# Mutating an antibody Fv against a DUF1330 protein

The target was a DUF1330 domain-containing protein from Pseudomonadota.

Target sequence: MTAYLIVYRETPVTDPEAIAEYSRRNQENAPASQAQFSVVPRVVYGKAEGLEGPTPDGVVMLEFPTVEAARGWYESEAYQQAIPFRLKAAKWRVVLVEGLG

Starting Fv, numbered sequentially along each chain: VH: EVQLEQSGAELMKPGASVKISCKATGYTITKHFMEWIKQRPGHSLEWIGEILAKNGLKYYNEKVKGKVTFTADASSNTAYMQLSSLTSEDSAVYYCARNHEGFDYWGQGTTLTVSS VL: DIELTQSPATLSVTPGDSVSLSCRASQSVKKGLHWYQQKSHESPRLLIKYVTTRESGIPSRFSGSGSGTDFTLSINSVETEDFGVYFCQQGRDFPFTFGGGTKLDIK

Predicted complex (target, then binder):
């Protein structure tokens, strides 16, 4: 079962240095994350239109081959070390959702 | 062997300032945040804040706003914490610690006594 | 600020007993919780990172469990060197915070 992590940035970035540190850590870890969890970015802050309700400031969608891989990536020590910087930088909603297959 | 060696105990008067050092060996302080933690006798640990020497990025606990300043010197592999306008409430042991997936290495602590 | 409440404050046991120490967060920290041990006159020592992962050199009698707001440190068959104070710490949200500690004492 494919799985998706959908990340909504609900507000503008209020700490540009924090979001930069988060991004730097993700870039540094990207090869290992791809090798271990088979993560595939499908949306990375593409232009978004709020059709109902407020438009999020940005959207990221990551695809994984399984729920276990998605959860494993999110819970990995490398990603968990990066999370405080993301949380400092804006308000967020993150969901893990099963795909069709 | 990662080690963090802190400067020695300090006896200070109220209103003074003090600068505590934390010298790292076994790794480069530009690679991981250095954390600063306060522990008063009979109290829990209190996070003061952190600094990354690579770019000077700092975060302070709001409770220490205006009291504490972090600096770091990459060439000497040493981080510093300055406390100003000392009061008896600043009497504590102060630790530095490396943050690499938790606070994995701690300095030996620096005891600060502010006599009234 | 995320408040961490540890219970009990003091736990008196005999070597060989198995114990569980509780840490409750005022809001979810997901897996961003760590455990430290501080023996008398020593610096704290990282025991468990990210709820369940033992730090290198930590005996297997130590284990962690939980998620979100409720966390447990378990010590199977307490040894005399385990007496001291145990702190939980959340590293998910600034400001990082510590619990009040649980003192593990000899009965």
């Amino acid at each position: 079962m494919t799985a998706y992590l959908i990340v909504y940035r609900e507000t503008p970035v209020t700490d540009p240095e924090a979001i930069a540190e988060y991004s730097r850590r993700n870039q540094e870890n990207a090869p290992a994350s791809q090798a271990q969890f088979s993560v595939v970015p499908r949306v990375v802050y593409g232009k978004a239109e709020g059709l109902e309700g407020p438009t999020p400031d940005g959207v990221v969608m990551l695809e994984f081959p399984t729920v276990e891989a998605a959860r494993g990536w999110y819970e990995s020590e490398a990603y968990q070390q990066a999370i405080p910087f993301r949380l400092k930088a804006a308000k967020w909603r993150v969901v893990l959702v099963e795909g069709l297959g | 062997e990662v080690q963090l060696e802190q400067s020695g105990a300090e006896l200070m008067k109220p209103g003074a300032s003090v600068k505590i050092s934390c010298k790292a060996t076994g790794y480069t302080i530009t690679k991981h945040f250095m954390e600063w933690i306060k522990q008063r006798p009979g109290h829990s640990l209190e996070w003061i804040g952190e600094i990354l020497a690579k770019n000077g990025l700092k975060y302070y606990n709001e409770k220490v706003k205006g009291k504490v300043t972090f600096t770091a010197d990459a060439s000497s592999n040493t981080a510093y914490m300055q406390l100003s306008s000392l009061t008896s409430e600043d009497s504590a042991v102060y630790y530095c610690a490396r943050n690499h997936e938790g606070f994995d290495y701690w300095g030996q602590g620096t005891t600060l006594t502010v006599s009234s | 600020d995320i408040e961490l409440t540890q219970s009990p404050a003091t736990l008196s046991v005999t070597p060989g007993d198995s114990v569980s120490l509780s840490c409750r967060a005022s809001q979810s920290v997901k897996k961003g919780l760590h455990w430290y041990q501080q023996k008398s006159h020593e610096s704290p020592r990282l025991l468990i990172k990210y709820v369940t992962t033992r730090e290198s050199g930590i005996p297997s009698r130590f284990s962690g469990s939980g998620s979100g707001t409720d966390f447990t440190l378990s010590i199977n068959s307490v040894e005399t060197e385990d007496f001291g104070v145990y702190f939980c710490q959340q590293g998910r949200d600034f400001p990082f915070t510590f619990g009040g500690g649980t003192k593990l004492d000899i009965k």

All structures and changes in binding described here were predicted, not measured.

## Step 1: VH L52Y/VL F96A

VH L52 grazed target E21, and VL F96 packed against target P84. The pair was expected to hurt binding badly, and no reliable complex emerged. Losing the ring against the proline or crowding the interface with tyrosine could each have been responsible.

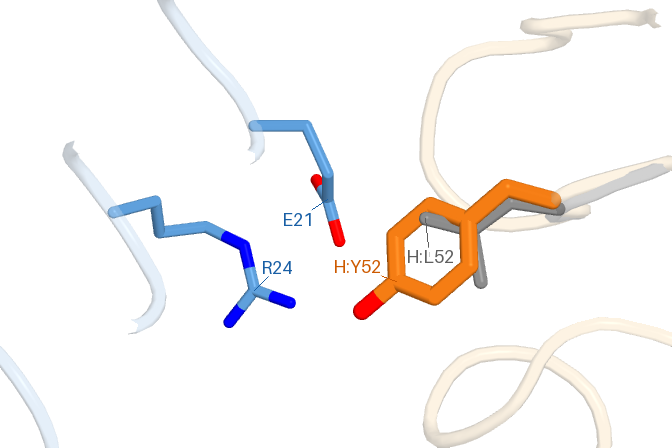
VH L52Y overlaid on the earlier pose near target E21 and R24, with the old side chain gray, the new one orange and target residues blue. Only one of the repeated predictions is pictured each time, with dashes for its possible hydrogen bonds; the description keeps to bonds found in a majority of the models.

## Step 2: VL T53S/G91D

VL T53 hydrogen-bonded to target E77, while VL G91 just reached target P84. These mutations were also expected to hurt severely, and the pose became uncertain. Serine kept a hydroxyl, so I suspected the carboxylate introduced near the proline, though neither change was tested alone.

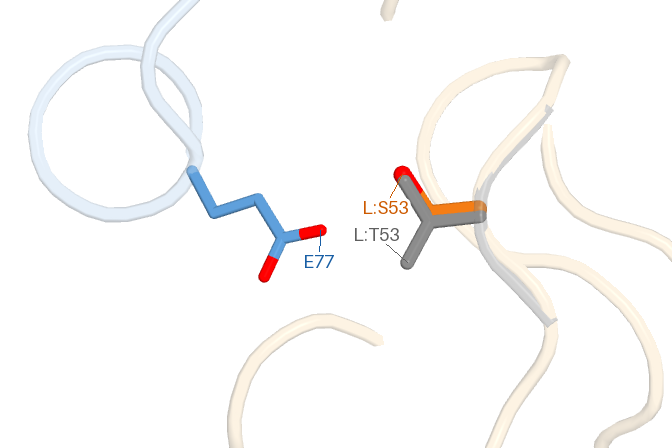
VL T53S overlaid on the earlier pose beside target E77.

## Step 3: VL R92V

VL R92 hydrogen-bonded to target Y74 and lay against target I83 and L87. Valine was expected to hurt a great deal, leaving no dependable pose. Arginine probably suited this site because its long aliphatic stem covered the hydrophobic residues while its tip reached the tyrosine.

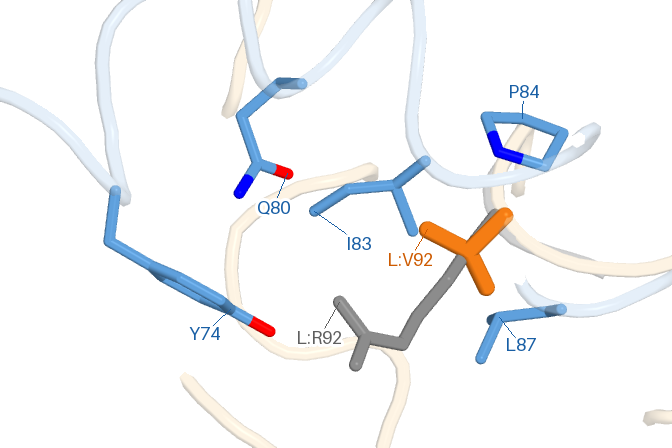
VL R92V overlaid on the earlier pose among target Y74, Q80, I83, P84 and L87.

## Step 4: VH K54R/VL K30V

VH K54 sat near the like charge of target R24, and VL K30 only brushed target Y74. Together the mutations were expected to help greatly, and this became the best design so far.

VH R54 formed a salt bridge with target E21 and packed against R24 despite their shared charge, while VL V30 settled onto target Y74 and E75. VL Y50 gained packing with target Q81, although VH N99 and E101 lost their hydrogen bonds to it, and VH E101 its packing with target E77. Either the salt bridge or the new packing could have outweighed those losses.

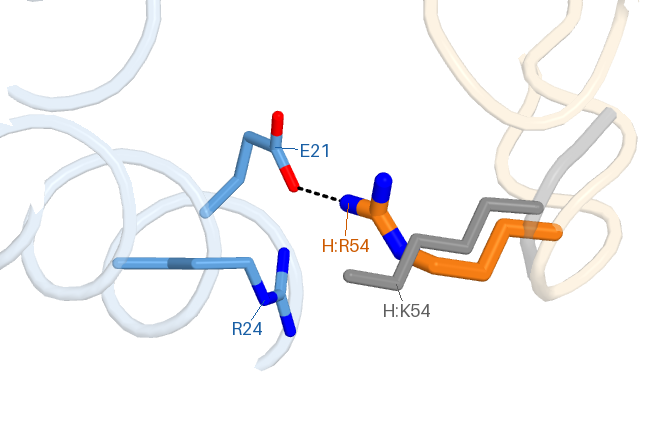
VH K54R beside target E21 and R24.

## Step 5: VL Y50M

VL Y50 lay across target E77, Q80 and Q81. Replacing it was expected to hurt, so tyrosine stayed. Methionine held the first two contacts but missed Q81, and VL V30 came off target E75, although VH L57 picked up target E21. A broad ring seemed to cover this helical surface better than a flexible chain.

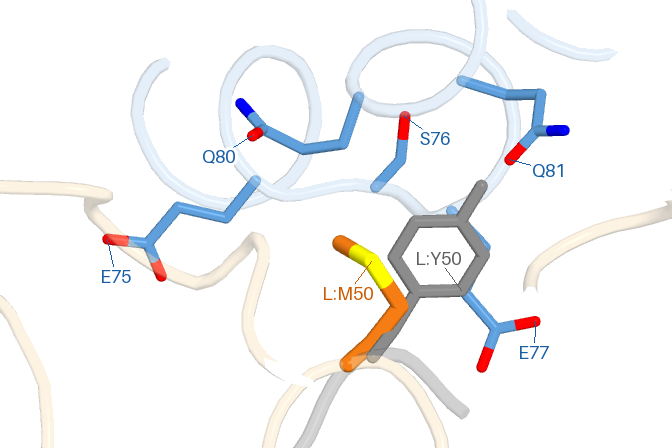
VL Y50M with target E75, S76, E77, Q80 and Q81.

## Step 6: VL G91A/D93E

VL G91 and D93 made only glancing contact with target P84 and L87, respectively. The pair was expected to help, and both mutations were carried forward. VL A91 still only skimmed target P84, and VL E93 skimmed both P84 and L87, so the contacts did not explain the gain. Alanine may have stiffened CDR-L3 without the bulk and charge of the earlier aspartate.

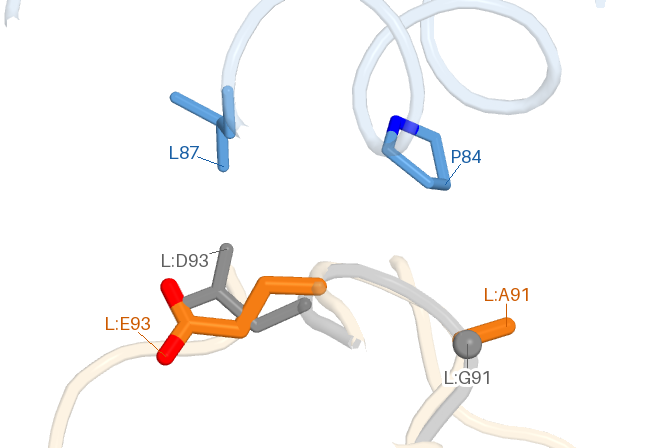
VL G91A/D93E near target P84 and L87.

## Step 7: VH L57F

VH L57, in CDR-H2, rested on target E17. Phenylalanine was expected to hurt and was not kept. The ring reached target E21 as well as E17, but neighboring VH Y59 lost a hydrogen bond it had been making to target D15. Extra packing against a glutamate was perhaps poor compensation.

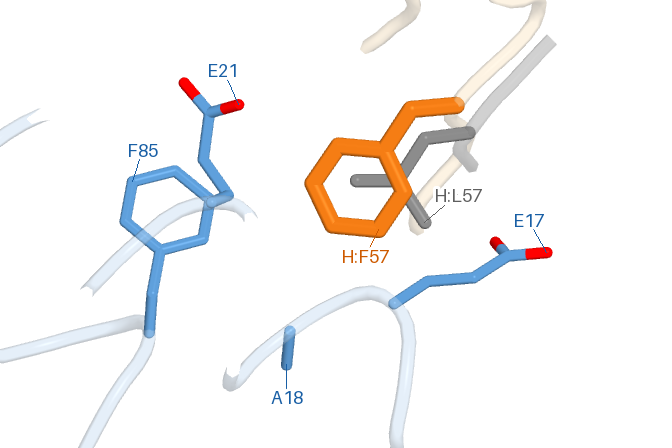
VH L57F with target E17, A18, E21 and F85.

## Step 8: VH E101Y

VH E101, in CDR-H3, held its negative charge close to target E77. Tyrosine was expected to help, and it joined the best design so far. The new ring packed against target E77 and Q81. The likely benefit was twofold: a repulsion disappeared, and a neutral surface met the helix in its place.

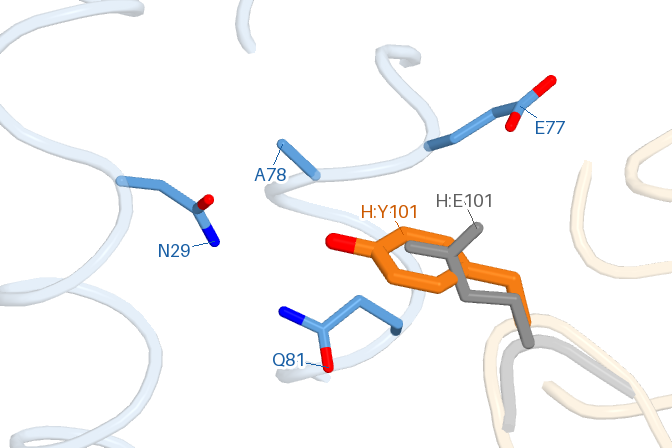
VH E101Y among target N29, E77, A78 and Q81.

## Step 9: VL G32A/F94I

VL G32 grazed target Q80, and VL F94 packed against target P84, F85 and K88. Binding was expected to stay about the same, and neither mutation was kept. Alanine remained in marginal contact, while isoleucine found no stable partner. Packing also lapsed between VL T53 and target E77, and between VL R92 and target I83. The contacts did not explain why these losses cost so little.

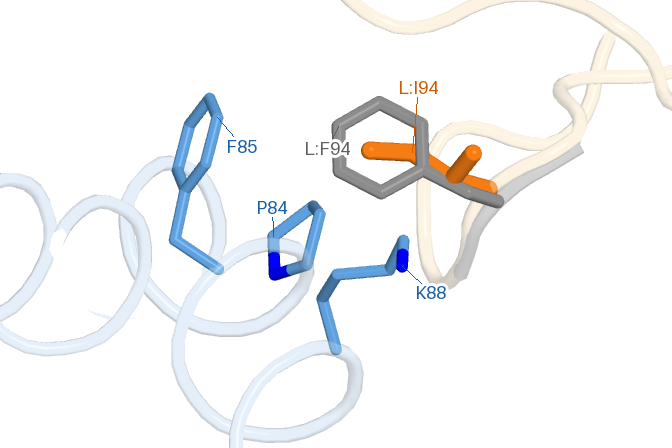
VL F94I, from the double mutant, with target P84, F85 and K88.

## Step 10: VL F94I

Here the VL F94 ring over target P84, F85 and K88 was replaced on its own. Again the change was expected neither to help nor to hurt, and phenylalanine stayed. Isoleucine only brushed target F85, suggesting that the ring contributed less than its contacts implied.

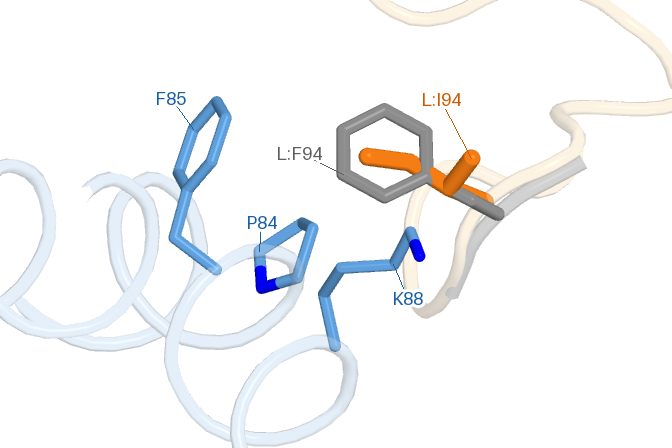
VL F94I alone, with target P84, F85 and K88.

## Step 11: VH Y101R/VL G32P

VH Y101 lay on target E77 and Q81, with VL G32 at the edge of target Q80. This combination was expected to hurt and was dropped.

Arginine packed against target A78 without forming a salt bridge to E77, and VL P32 and K31 both met target Q80. Meanwhile VH F33, VH Y59 and VL Y50 lost contacts with target E21, D15 and Q81, respectively. Losing the ring, or reshaping CDR-L1 with proline, may have shifted the whole fit.

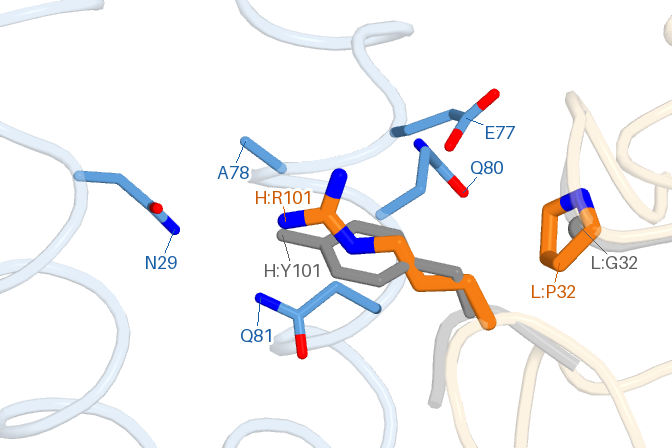
VH Y101R/VL G32P with target N29, E77, A78, Q80 and Q81.

## Step 12: VH E50F/VL Y50Q

VH E50 scarcely reached target F85, whereas VL Y50 spanned target E77, Q80 and Q81. The prediction was that the pair would hurt severely.

VH F50 did pack against target F85, but VH Y59 lost both that residue and its bond to target D15. VL Q50 fell short of target Q81, and VL T53 lost its bond to target E77. The new phenylalanine may have displaced VH Y59, compounding the loss of the VL ring despite some new contacts elsewhere.

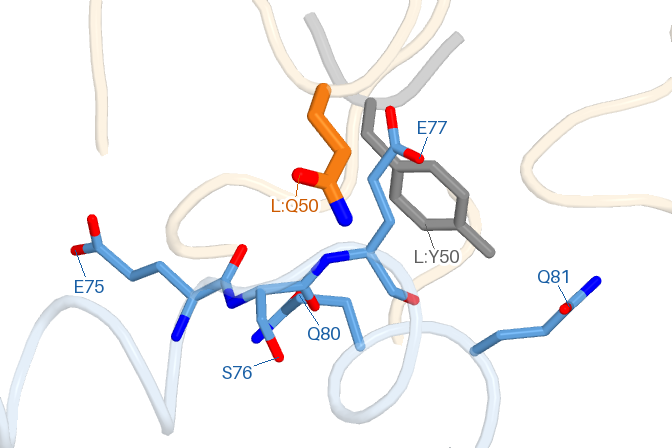
VL Y50Q with target E75, S76, E77, Q80 and Q81.

## Step 13: VH R54M/VL Y50A

VH R54 paired with target E21 close to R24, and VL Y50 covered target E77, Q80 and Q81. Changing both was expected to hurt. Methionine packed against target R24 without the salt bridge, and alanine retained only target E77. VH N99 and the VH Y101 backbone gained hydrogen bonds to target Q81, which apparently did not compensate. Given step 5, the missing tyrosine was a plausible cause.

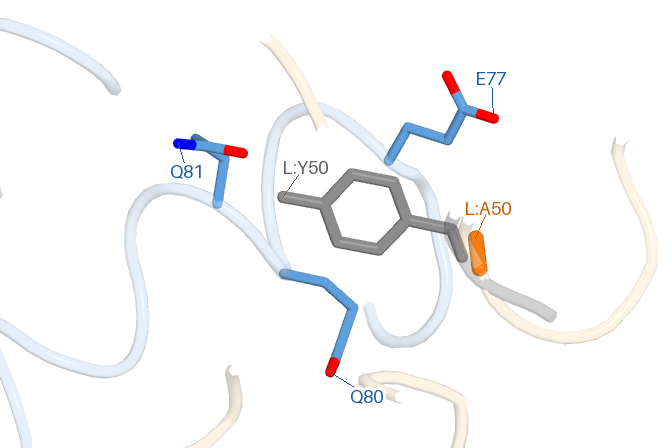
VL Y50A facing target E77, Q80 and Q81.

## Step 14: VH F33R/VL G32L

VH F33 packed against target E21 and F85, while VL G32 lightly touched target Q80. These mutations were expected to hurt heavily. Arginine kept contact with target F85 but brought a positive charge near target R25. Leucine packed against target Q80, while VL Y50 lost target Q81. Repulsion, crowding or both could have caused the decline.

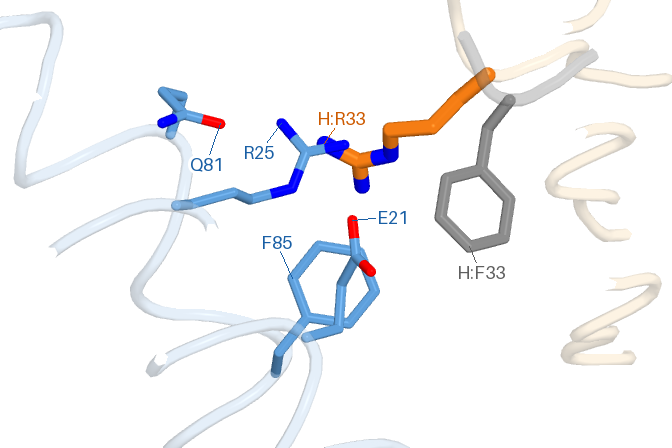
VH F33R among target E21, R25, Q81 and F85.

## Step 15: VH R54E

VH R54 sat between an attraction to target E21 and a repulsion from target R24. Reversing its charge was expected to make little difference, and arginine stayed. Glutamate made no lasting contact, and VH Y59 lost its bond to target D15.

The opposing forces on arginine may have nearly cancelled, hinting that VL K30V mattered more in step 4, though it was never isolated. The result also suggested that losing the bond to target D15 could not alone explain step 7.

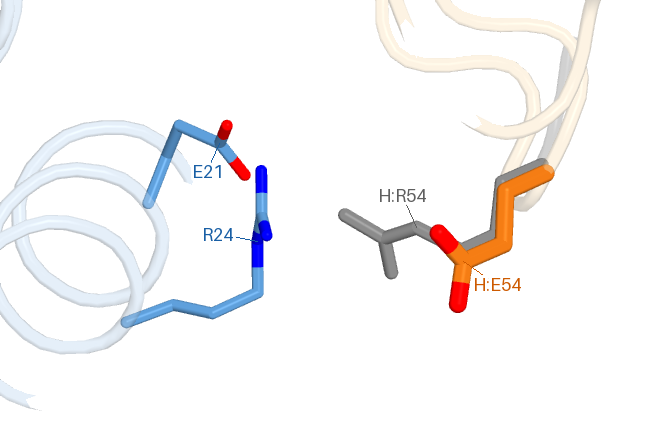
VH R54E beside target E21 and R24.

## Step 16: VH Y59F/VL Y50R

VH Y59 hydrogen-bonded to target D15 and the A18 backbone and packed against target F85 and K88. VL Y50 lay over target E77, Q80 and Q81. Replacing both tyrosines was expected to hurt.

Phenylalanine packed against target A18, F85 and K88 but could make neither bond. Arginine kept target E77 and bonded to the E75 backbone, giving up Q80 and Q81. VL K31 gained a salt bridge with target E75, but VL V30 left target Y74. The new polar contacts apparently did not repay the lost hydroxyl and ring.

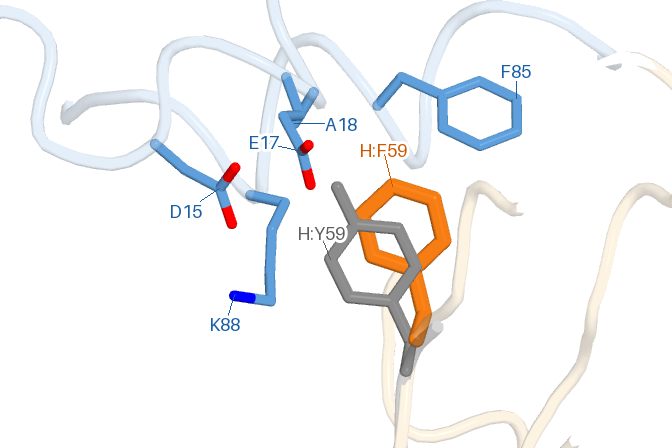
VH Y59F with target D15, E17, A18, F85 and K88.

## Step 17: VH Y59V/VL G32Y

VH Y59 linked target D15 and A18 to target F85 and K88, and VL G32 sat just within reach of target Q80. The pair was expected to hurt badly, and no trustworthy pose remained. Valine was probably too short to span both patches, and tyrosine may not have fitted in place of glycine.

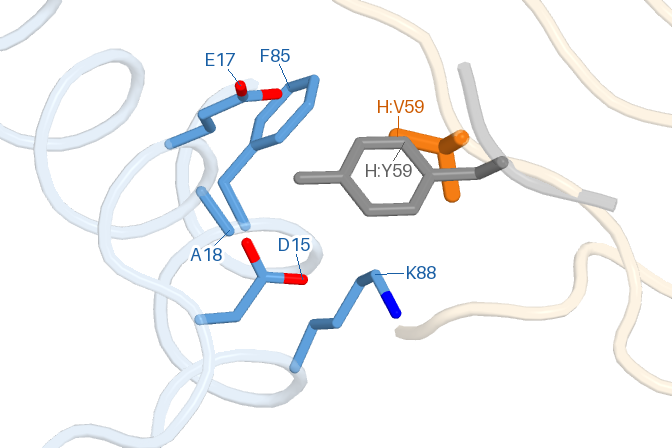
VH Y59V with target D15, E17, A18, F85 and K88.

## The final design and what the target wanted

The best design overall came from step 8 and carried VH K54R/E101Y and VL K30V/G91A/D93E. It had a confidently modelled interface and was predicted to bind far better than the starting Fv.

Final sequence: VH: EVQLEQSGAELMKPGASVKISCKATGYTITKHFMEWIKQRPGHSLEWIGEILARNGLKYYNEKVKGKVTFTADASSNTAYMQLSSLTSEDSAVYYCARNHYGFDYWGQGTTLTVSS VL: DIELTQSPATLSVTPGDSVSLSCRASQSVVKGLHWYQQKSHESPRLLIKYVTTRESGIPSRFSGSGSGTDFTLSINSVETEDFGVYFCQQAREFPFTFGGGTKLDIK

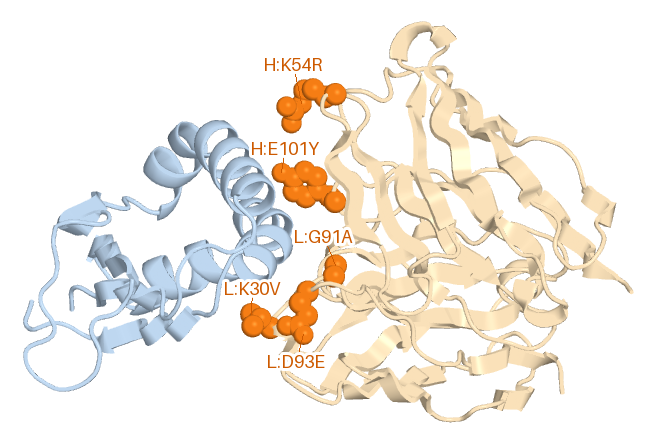
The whole final complex, with the target pale blue, the binder pale orange and side chains that differ from the start as orange spheres.

The predictions favored tyrosines at VL 50 and VH 101 over the target helix bearing E77 and Q81, and a long, hydrogen-bonding arginine at VL 92 against target Y74, I83 and L87. Single mutations supported each of these, as well as leucine over phenylalanine at VH 57.

On the weaker evidence of paired mutations, they favored a small hydrophobic residue at VL 30 against target Y74, and VL A91 together with E93. They also favored keeping the aromatics VH F33, VH Y59 and VL F96 around target P84 and F85. VH 54 tolerated charge reversal, and VL 94 tolerated isoleucine.

The predictions argued against an acid at VH 101 beside target E77 and, less directly, against arginine at VH 33 beside target R25, aspartate at VL 91, or anything larger than alanine at VL 32. Although target E77 was acidic, neither variant that placed an arginine nearby was expected to help, and the predictions favored covering it with neutral aromatic rings.